# Designing a minibinder for a MarR-type domain

The target is an HTH marR-type domain-containing protein from Chloroflexota.

Target sequence: MGTFLRDYEFHLLDAIADNPTVTQAGLAAQLGVAVGSINWYIKRMVAKGYVKATRMHRTRLKYHLTPEGVALLGRRTAEYMEQALLVYRKLRRAAMETAVDIQSKGIECVLLQGDSDATDILRLTLLEHGVVSTSKSADWLVRCVGHDYYLESCTDIRPNDRLHESGSTT

Starting binder: SFSFIDSLSFDELEEALRVAFREFVALAEASEALAEDDDDDDDDDDGEPLTDEFVPAYRRYKALRRRMRELLHRRR

Computed backbone of the complex, before any changes:
């Protein structure tokens, strides 16, 4: 609901591009809005010249993106994704460098925390280089800051009485 | 096609995604240039050549984007 209301033009054009014969009920279900609202938004898109409806020789409609609609969908999609693709490339490059650095130090396991794209790309890259990642604890941590990775030691351990105990877990 | 996409590595997917992105954006930009056509009595154009080219390119981009997201999330 909230996502649709922020940018209904993009969401309608995107849905129509996927299925030009989608019904208004189908659009309502797909986009999480009331059917009456969909009719109003589609009429507005037609009035703005982004969508054209034609009759399929019955009471059914087929929606077409106009040249203006295609241009809008392409522009909005590019706005959302161009920076993301640049970031992916930058992160992958940094992750590859980080993985090589970790290998050169003989490190076999690192701690990673979080569910960001940066963490996901690093996790995959480390796996490709034979480095285990964990969310629990390890002697080494990789911190993601912006589009960079920093390898840090976790082994600055204060004196700990439990070092004599067997079965310690980390 | 989707089966082939499932076999791609991150670097292969990233490259394919960038190529697909550039393709549909180029088609969208070409469509913007054609939107200046002022003789617009729409009854004659059941075949819309740019829509015919744009939509498959856009769908390919979306499929690759979905596969990339799946690849990254599989390892969480």
């Amino acid at each position: 609901m909230g996502t649709f209301l922020r940018d209904y033009e993009f969401h309608l054009l995107d849905a129509i591009a996927d299925n030009p014969t989608v019904t208004q009920a189908g659009l309502a279900a797909q986009l999480g809005v009331a059917v009456g609202s969909i009719n109003w938004y589609i009429k507005r898109m037609v009035a703005k010249g982004y969508v054209k409806a034609t009759r399929m020789h019955r009471t059914r409609l087929k929606y077409h993106l106009t040249p203006e609609g295609v241009a809008l969908l392409g522009r909005r999609t590019a706005e959302y994704m161009e920076q993301a693709l640049l970031v992916y490339r930058k992160l992958r490059r940094a992750a590859m460098e980080t993985a090589v650095d970790i290998q050169s130090k003989g490190i076999e396991c690192v701690l990673l925390q979080g569910d960001s794209d940066a963490t996901d790309i690093l996790r995959l890259t480390l796996l490709e280089h034979g480095v285990v990642s964990t969310s629990k604890s390890a002697d080494w941590l990789v911190r993601c800051v912006g589009h960079d990775y920093y390898l840090e030691s976790c082994t600055d351990i204060r004196p700990n009485d439990r070092l004599h105990e067997s079965g310690s877990t980390t | 096609s989707f089966s082939f996409i499932d076999s791609l590595s991150f670097d292969e997917l990233e490259e394919a995604l960038r190529v697909a992105f550039r393709e549909f954006v180029a088609l969208a930009e070409a469509s913007e240039a054609l939107a200046e056509d002022d003789d617009d009595d729409d009854d004659d154009d059941d075949g819309e050549p740019l829509t015919d080219e744009f939509v498959p390119a856009y769908r390919r981009y979306k499929a690759l984007r979905r596969r990339m997201r799946e690849l990254l999330h599989r390892r969480r």

Nothing here was tested at the bench: all structures and effects on binding are model predictions.

## The two ends of the interface

The starting binder is our template, the best design so far. The first design changes its phenylalanine 10 to aspartate, aspartate 11 to glutamine, phenylalanine 54 to leucine and leucine 72 to phenylalanine. Swapped into the template, these substitutions severely impair predicted binding. The binder adopts a different pose. Positions 10, 11 and 72 lose their hold on the target around Arg92 and Ile121, while residue 54 leaves the target's Val70 and Leu73 and only grazes Met81 and Leu85. Losing nonpolar contacts at both ends probably unseats it.

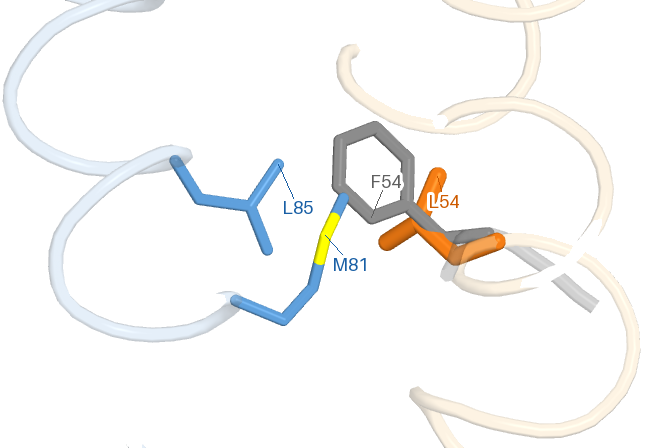
Phenylalanine 54 to leucine near the target's Met81 and Leu85, with the old binder laid onto the new pose (old side chain gray, new orange, target residues blue). Each close-up shows one of several predicted models, with close polar atoms joined by dashes; a bond that most other predictions lack is treated as absent in the text.

Following threonine 51 to isoleucine, arginine 67 to alanine and arginine 75 to alanine, the target is predicted to be bound better than by the template. The binder's Ile51 trades a hydrogen bond to the backbone of the target's Leu65 for contact with Thr66 and Val70, plausibly a better match for a partly nonpolar patch. Residue 75 shifts from the target's Arg123 to Leu124, removing a positive charge from beside another. Position 67 makes no lasting contact either way. This design becomes the template.

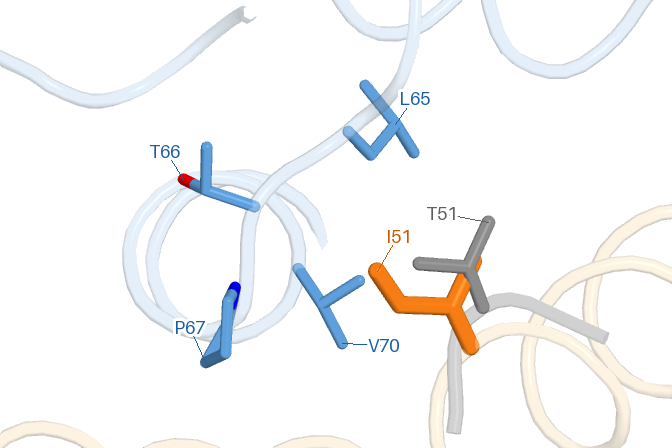
Threonine 51 to isoleucine beside the target's Leu65, Thr66, Pro67 and Val70.

Once glutamate 32 to alanine, glycine 47 to isoleucine and valine 55 to leucine are in the sequence, computed affinity is essentially unchanged. Position 32 gives up a salt bridge to the target's Arg75, while Ile47 and Leu55 reach the target's Pro67 and Ala17, respectively. The binder's Arg59 also lets go of the target's Asp18. Gains and losses may cancel, and the template stays.

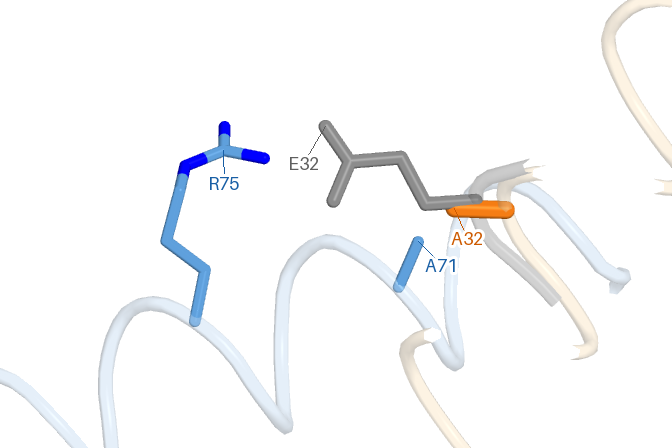
Glutamate 32 to alanine near the target's Ala71 and Arg75.

## Around the target's aspartates

With phenylalanine 54 to tyrosine, arginine 59 to lysine, leucine 71 to methionine and leucine 72 to lysine, predicted binding weakens. Lys72 forms a salt bridge with the target's Asp117 but abandons Tyr88, Asp120 and Ile121, and Met71 loses the target's Leu124. Tyr54 shifts off the target's Leu73, and Lys59 lacks the arginine's backbone hydrogen bonds. The new charge pair apparently cannot repay these losses.

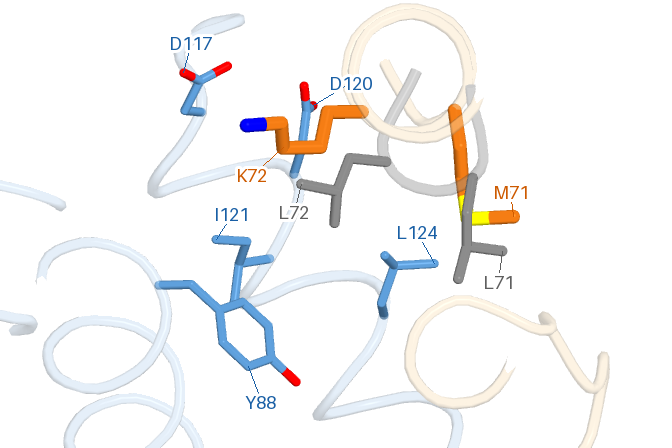
Leucine 72 to lysine and leucine 71 to methionine, with the target's Tyr88, Asp117, Asp120, Ile121 and Leu124.

Introduced into the template, leucine 17 to isoleucine, alanine 28 to arginine and lysine 62 to glutamine impair modelled binding. Ile17 still meets the target's Leu85, but Arg28 finds no partner, and its neighbors Ser31 and Glu32 lose contacts. Neutral Gln62 offers only a hydrogen bond to the target's Asp14, where lysine paired with both Asp14 and Asp18. Bulk at 28 or lost charge at 62 could be responsible.

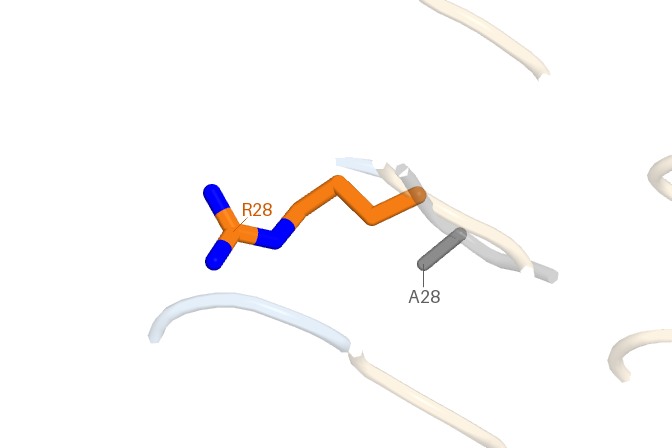
Alanine 28 to arginine, with the old binder laid onto the new pose and no target residue close enough to draw.

After glutamate 32 to isoleucine, arginine 59 to lysine and alanine 75 to tyrosine, the target should be bound about as well as by the template. Ile32 keeps the target's Ala71 but cannot pair with its Arg75. Lys59 retains a hydrogen bond to the backbone of the target's Asp18, and Tyr75 spreads over the target's Arg123, Leu124 and Leu127. The extra contact brings no net gain, so the template stays.

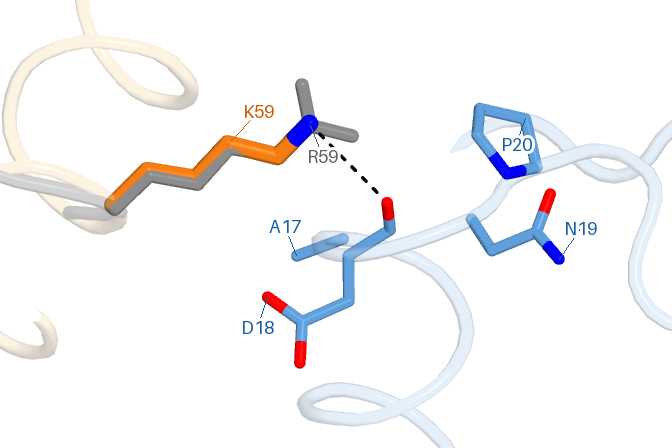
Arginine 59 to lysine beside the target's Ala17, Asp18, Asn19 and Pro20.

## Along the target's long central helix

Once leucine 17 to phenylalanine, phenylalanine 21 to leucine and leucine 71 to glutamine are in place, predicted affinity is lower. Phe17 adds the target's Met81 to its contact with Leu85, but the smaller Leu21 withdraws from Ala78, Glu82 and Leu85 and meets only Met81. Polar Gln71 scarcely reaches the target's Leu124, and the binder's Phe10 loses the target's Tyr88 and Ile121. Moving the ring along the helix may disturb the fit nearby.

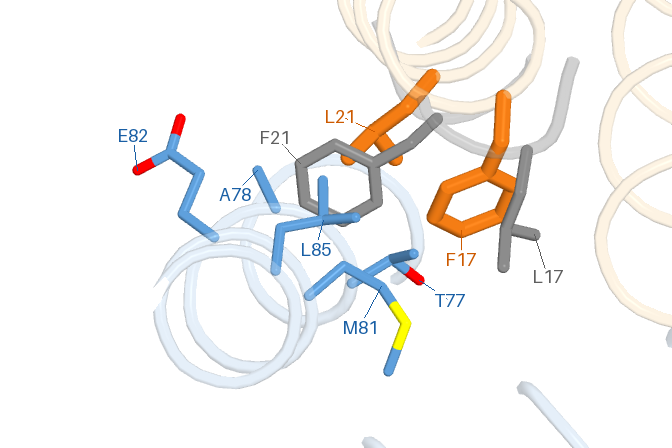
Phenylalanine 21 to leucine and leucine 17 to phenylalanine against the target's Ala78, Met81, Glu82 and Leu85.

With serine 31 to alanine, arginine 65 to histidine, methionine 68 to leucine and glutamate 70 to glutamine, predicted binding improves. Ala31 loses a backbone hydrogen bond but stays against the target's Pro67 and Val70, a nonpolar spot suited to a methyl group. His65 keeps the target's Met81 and adds a hydrogen bond to Tyr88, whose contact with residue 68 persists. Gln70 has no steady partner. The credit cannot be divided, and all four substitutions enter the template.

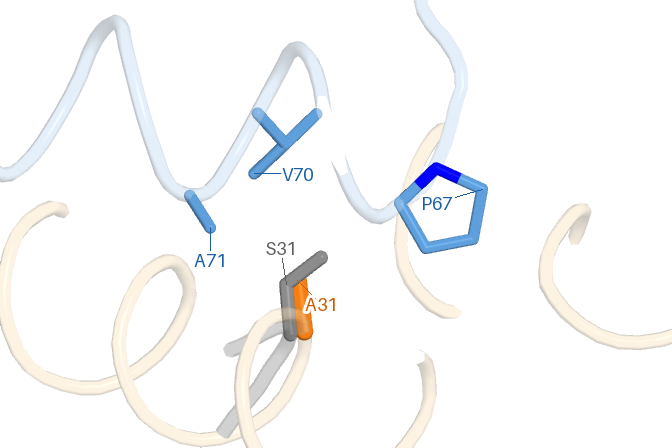
Serine 31 to alanine beside the target's Pro67, Val70 and Ala71.

Placed in the new template, glutamate 14 to leucine, leucine 17 to threonine, arginine 18 to glutamate and valine 55 to isoleucine leave predicted binding much the same. Glu18 turns a clash of like charges with the target's Arg89 into a salt bridge, while Leu14 gains the target's Tyr88 and Ile55 its Ala17. Thr17, however, only brushes the target's Leu85, and His65 loses its hydrogen bond, which may offset the gains. The template stays.

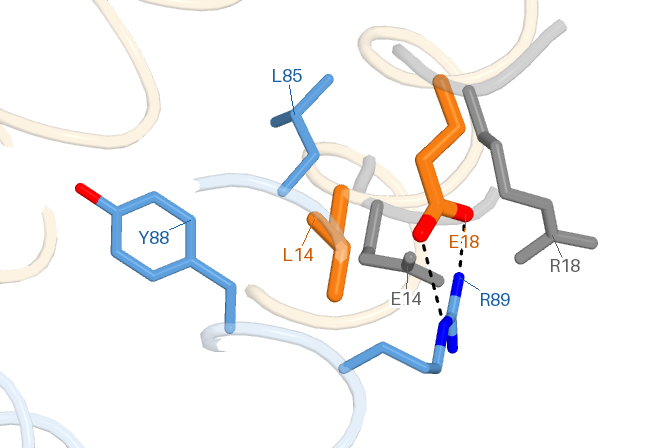
Glutamate 14 to leucine and arginine 18 to glutamate near the target's Leu85, Tyr88 and Arg89.

## The patches near the target's Ile121 and Val70

Following phenylalanine 10 to aspartate, phenylalanine 54 to lysine and arginine 69 to tyrosine, the target is expected to be bound far worse than by the template. The model cannot place the binder reliably, so only the old contacts offer clues. Charges replace the rings that covered the target's Ile121 and Leu124 at one end and Val70 and Leu73 at the other, and burying a charge is costly. Tyrosine also cannot reproduce Arg69's salt bridge to the target's Asp117.

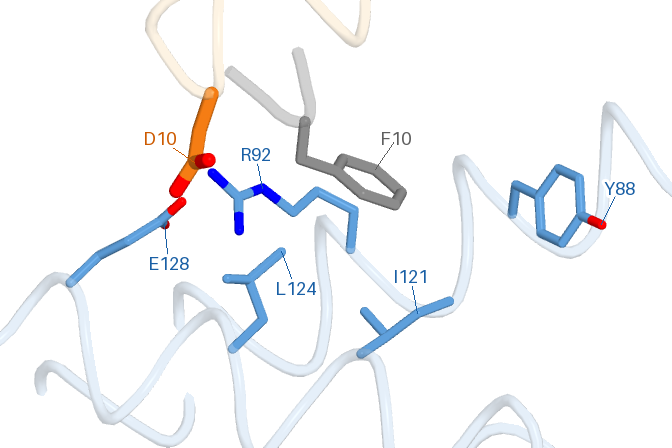
Phenylalanine 10 to aspartate, laid onto the template's pose, with the target's Tyr88, Arg92, Ile121 and Leu124.

Once the sequence carries alanine 31 to tyrosine, lysine 62 to arginine, leucine 68 to glutamate and arginine 69 to isoleucine, computed affinity is lower. Tyr31 loses the target's Pro67, and the binder's Ala28 and Ile51 come off the target's Val70, suggesting that the ring pushes the surfaces apart. Arg62 pairs with the target's Asp14 but not Asp18. Glu68 sets a charge against the target's Tyr88, and Ile69 forfeits the arginine's polar bonds.

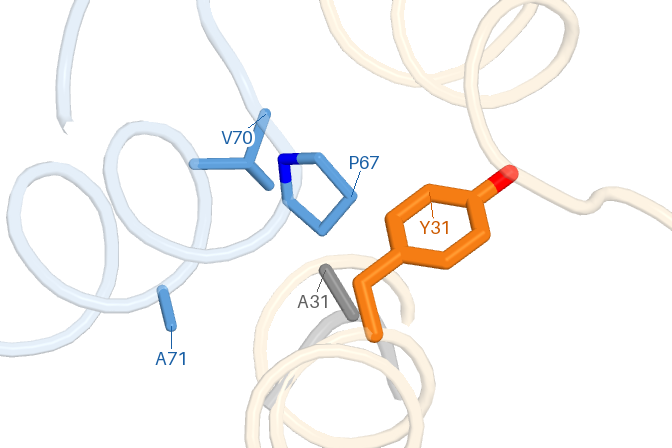
Alanine 31 to tyrosine beside the target's Pro67, Val70 and Ala71.

With leucine 68 to tryptophan, arginine 69 to histidine, leucine 72 to histidine and arginine 76 to lysine, modelled binding weakens. Trp68 keeps the target's Tyr88, but His69 and His72 make only glancing contact with the target, and Phe10 loses the target's Ile121. Lys76 pairs with the target's Asp115 instead of Asp120. Poorer coverage of nonpolar Ile121 is one plausible cause.

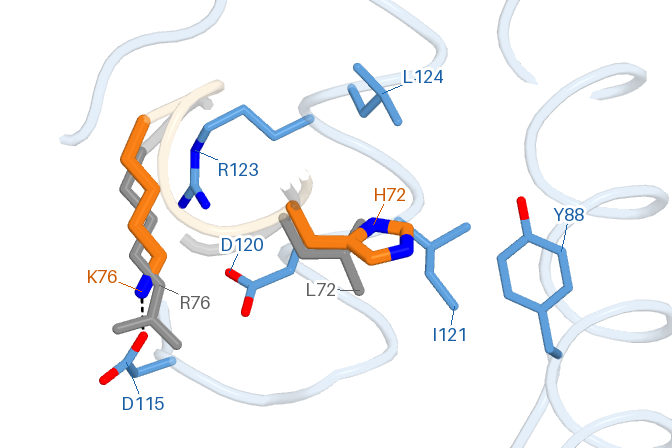
Arginine 76 to lysine and leucine 72 to histidine near the target's Asp115, Asp120, Ile121 and Arg123.

## The face of the binder's second helix

Swapped into the template, leucine 17 to phenylalanine, phenylalanine 21 to leucine and lysine 62 to arginine impair predicted binding. Again Phe17 reaches the target's Met81 while Leu21 leaves Ala78 and Leu85. Arg62 touches the target's Asp18 but forms a salt bridge only with Asp14. The 17 and 21 pair has now fared poorly alongside different substitutions, which casts suspicion on it.

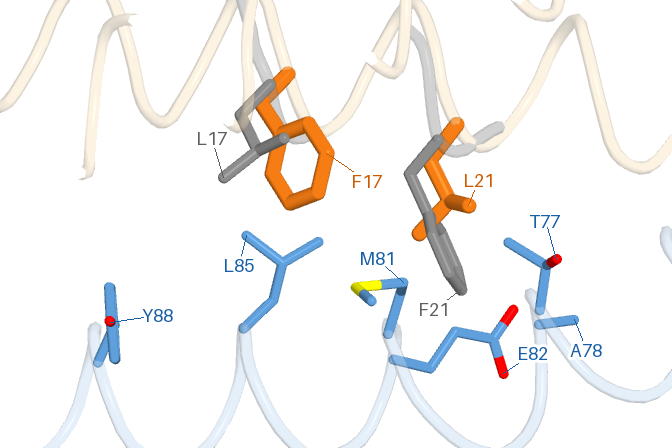
Phenylalanine 21 to leucine and leucine 17 to phenylalanine, with the target's Ala78, Met81, Glu82, Leu85 and Tyr88.

After aspartate 11 to tyrosine, phenylalanine 21 to histidine, alanine 31 to tryptophan and phenylalanine 54 to tryptophan, the target is predicted to be bound far worse than by the template. Tyr11 loses the salt bridge to the target's Arg92. His21 keeps the phenylalanine's contacts and adds a hydrogen bond to the backbone of the target's Ala78. Both tryptophans touch the target around Val70, but Ala28 and Glu32 lose their contacts there. Crowding is possible, though the contacts do not fully explain so large a drop.

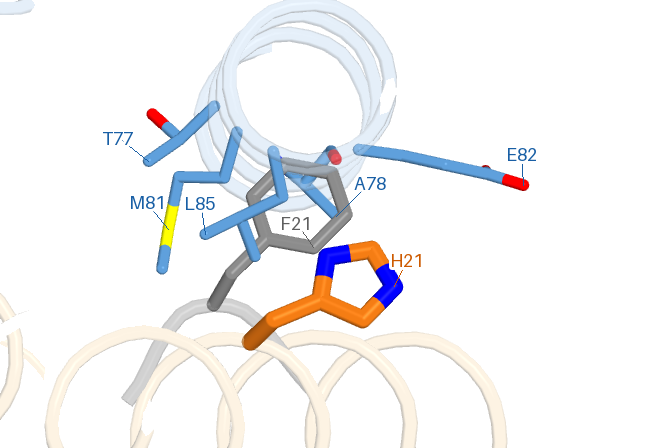
Phenylalanine 21 to histidine against the target's Ala78, Met81, Glu82 and Leu85.

Once phenylalanine 10 to aspartate, leucine 17 to tyrosine and phenylalanine 54 to leucine are present, expected affinity is much lower. No dependable pose emerges. The original residues all met nonpolar parts of the target, including Ile121, Leu85 and Val70. Every design with Asp10 fares very poorly, but each also replaces Phe54, so their effects cannot be separated.

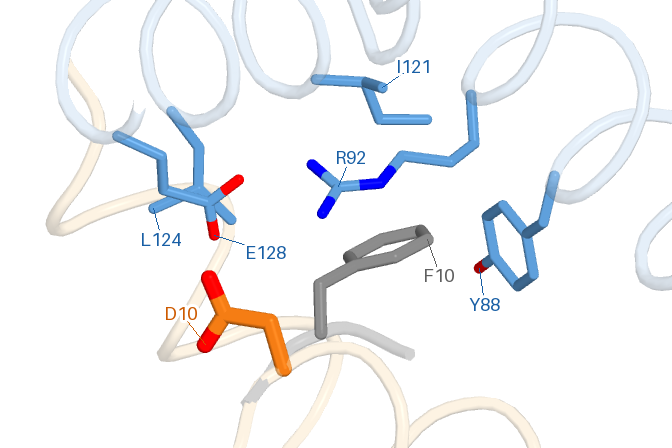
Phenylalanine 10 to aspartate, laid onto the template's pose, near the target's Arg92, Ile121, Leu124 and Glu128.

With glutamate 14 to phenylalanine, arginine 18 to glutamate and glutamate 36 to alanine, predicted binding holds roughly steady. Phe14 extends over the target's Leu85 and Tyr88, and Glu18 again pairs with the target's Arg89. Position 36 stays out of contact, and His65 loses its hydrogen bond. Attractive new contacts here again bring no net benefit, and the template stays.

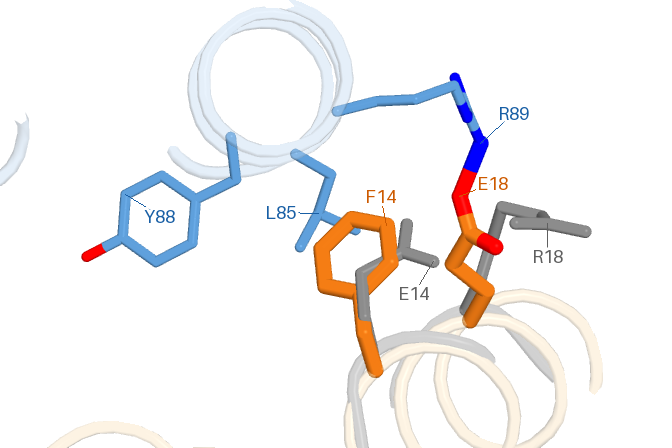
Glutamate 14 to phenylalanine and arginine 18 to glutamate beside the target's Leu85, Tyr88 and Arg89.

Introduced into the template, phenylalanine 21 to leucine, alanine 30 to glutamine, aspartate 43 to proline and arginine 69 to glutamine do not appreciably alter predicted binding. Leu21 keeps the target's Met81 and Glu82, Gln69 loses Tyr88 and Asp117, and positions 30 and 43 have no steady partners. Lys62 also loses its bridge to the target's Asp18, while Phe10 and Leu72 regain the target's Tyr88. Leu21 is thus tolerated here, suggesting that the earlier losses owed more to Phe17 or the combination. The template stays.

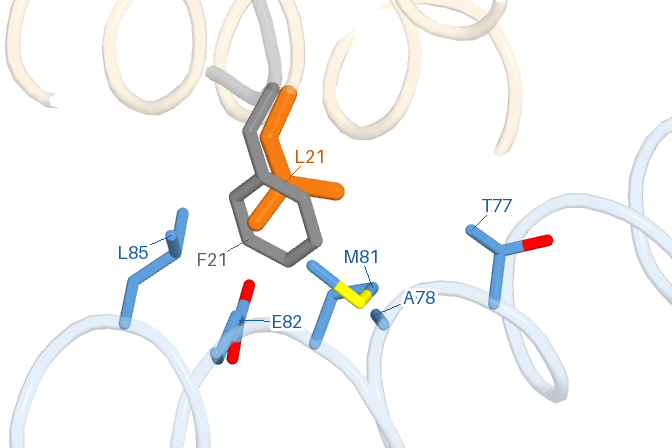
Phenylalanine 21 to leucine against the target's Ala78, Met81, Glu82 and Leu85.

## What this target wants

The best design overall is the eighth, predicted to bind better than the start. It carries Ile51, Ala67 and Ala75 from the second design, together with Ala31, His65, Leu68 and Gln70.

Final binder: SFSFIDSLSFDELEEALRVAFREFVALAEAAEALAEDDDDDDDDDDGEPLIDEFVPAYRRYKALHRALRQLLHRAR

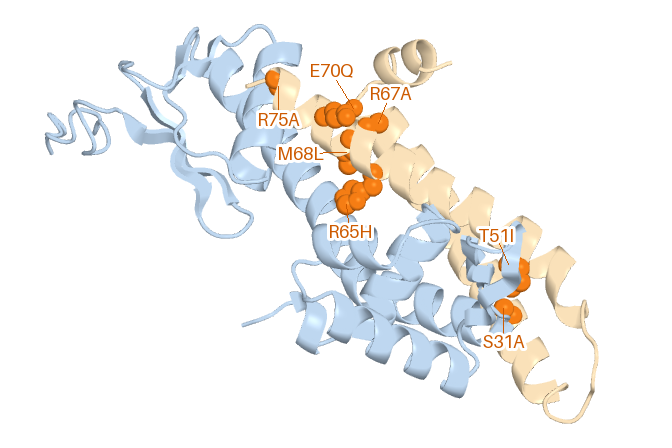
The final complex, with the target pale blue, the binder pale orange and side chains that differ from the start as orange spheres.

Because substitutions came in groups, preferences at single positions are inferences. The predictions favor nonpolar anchors at both ends: the binder's Phe10, Leu71 and Leu72 on the target's Ile121 and Leu124, and its Phe54 on the target's Val70 and Leu73. Around the target's Pro67 and Val70, they favor isoleucine at binder position 51 and small alanines at 28 and 31.

In the middle, they favor the binder's Leu17 with phenylalanine or leucine at 21 against the target's Met81 and Leu85, and its His65 and Leu68 beside the target's Tyr88. Lys62 suits the target's Asp14 and Asp18, and Asp11 suits its Arg92. Binder positions 14, 18, 32, 55, 59 and 69 appear more forgiving.

The predictions argue against charged or polar replacements for the nonpolar anchors, rings at 17, and bulk at 28, 31 or, beyond phenylalanine, 54. They also give little reason to sacrifice a nonpolar contact for a new salt bridge.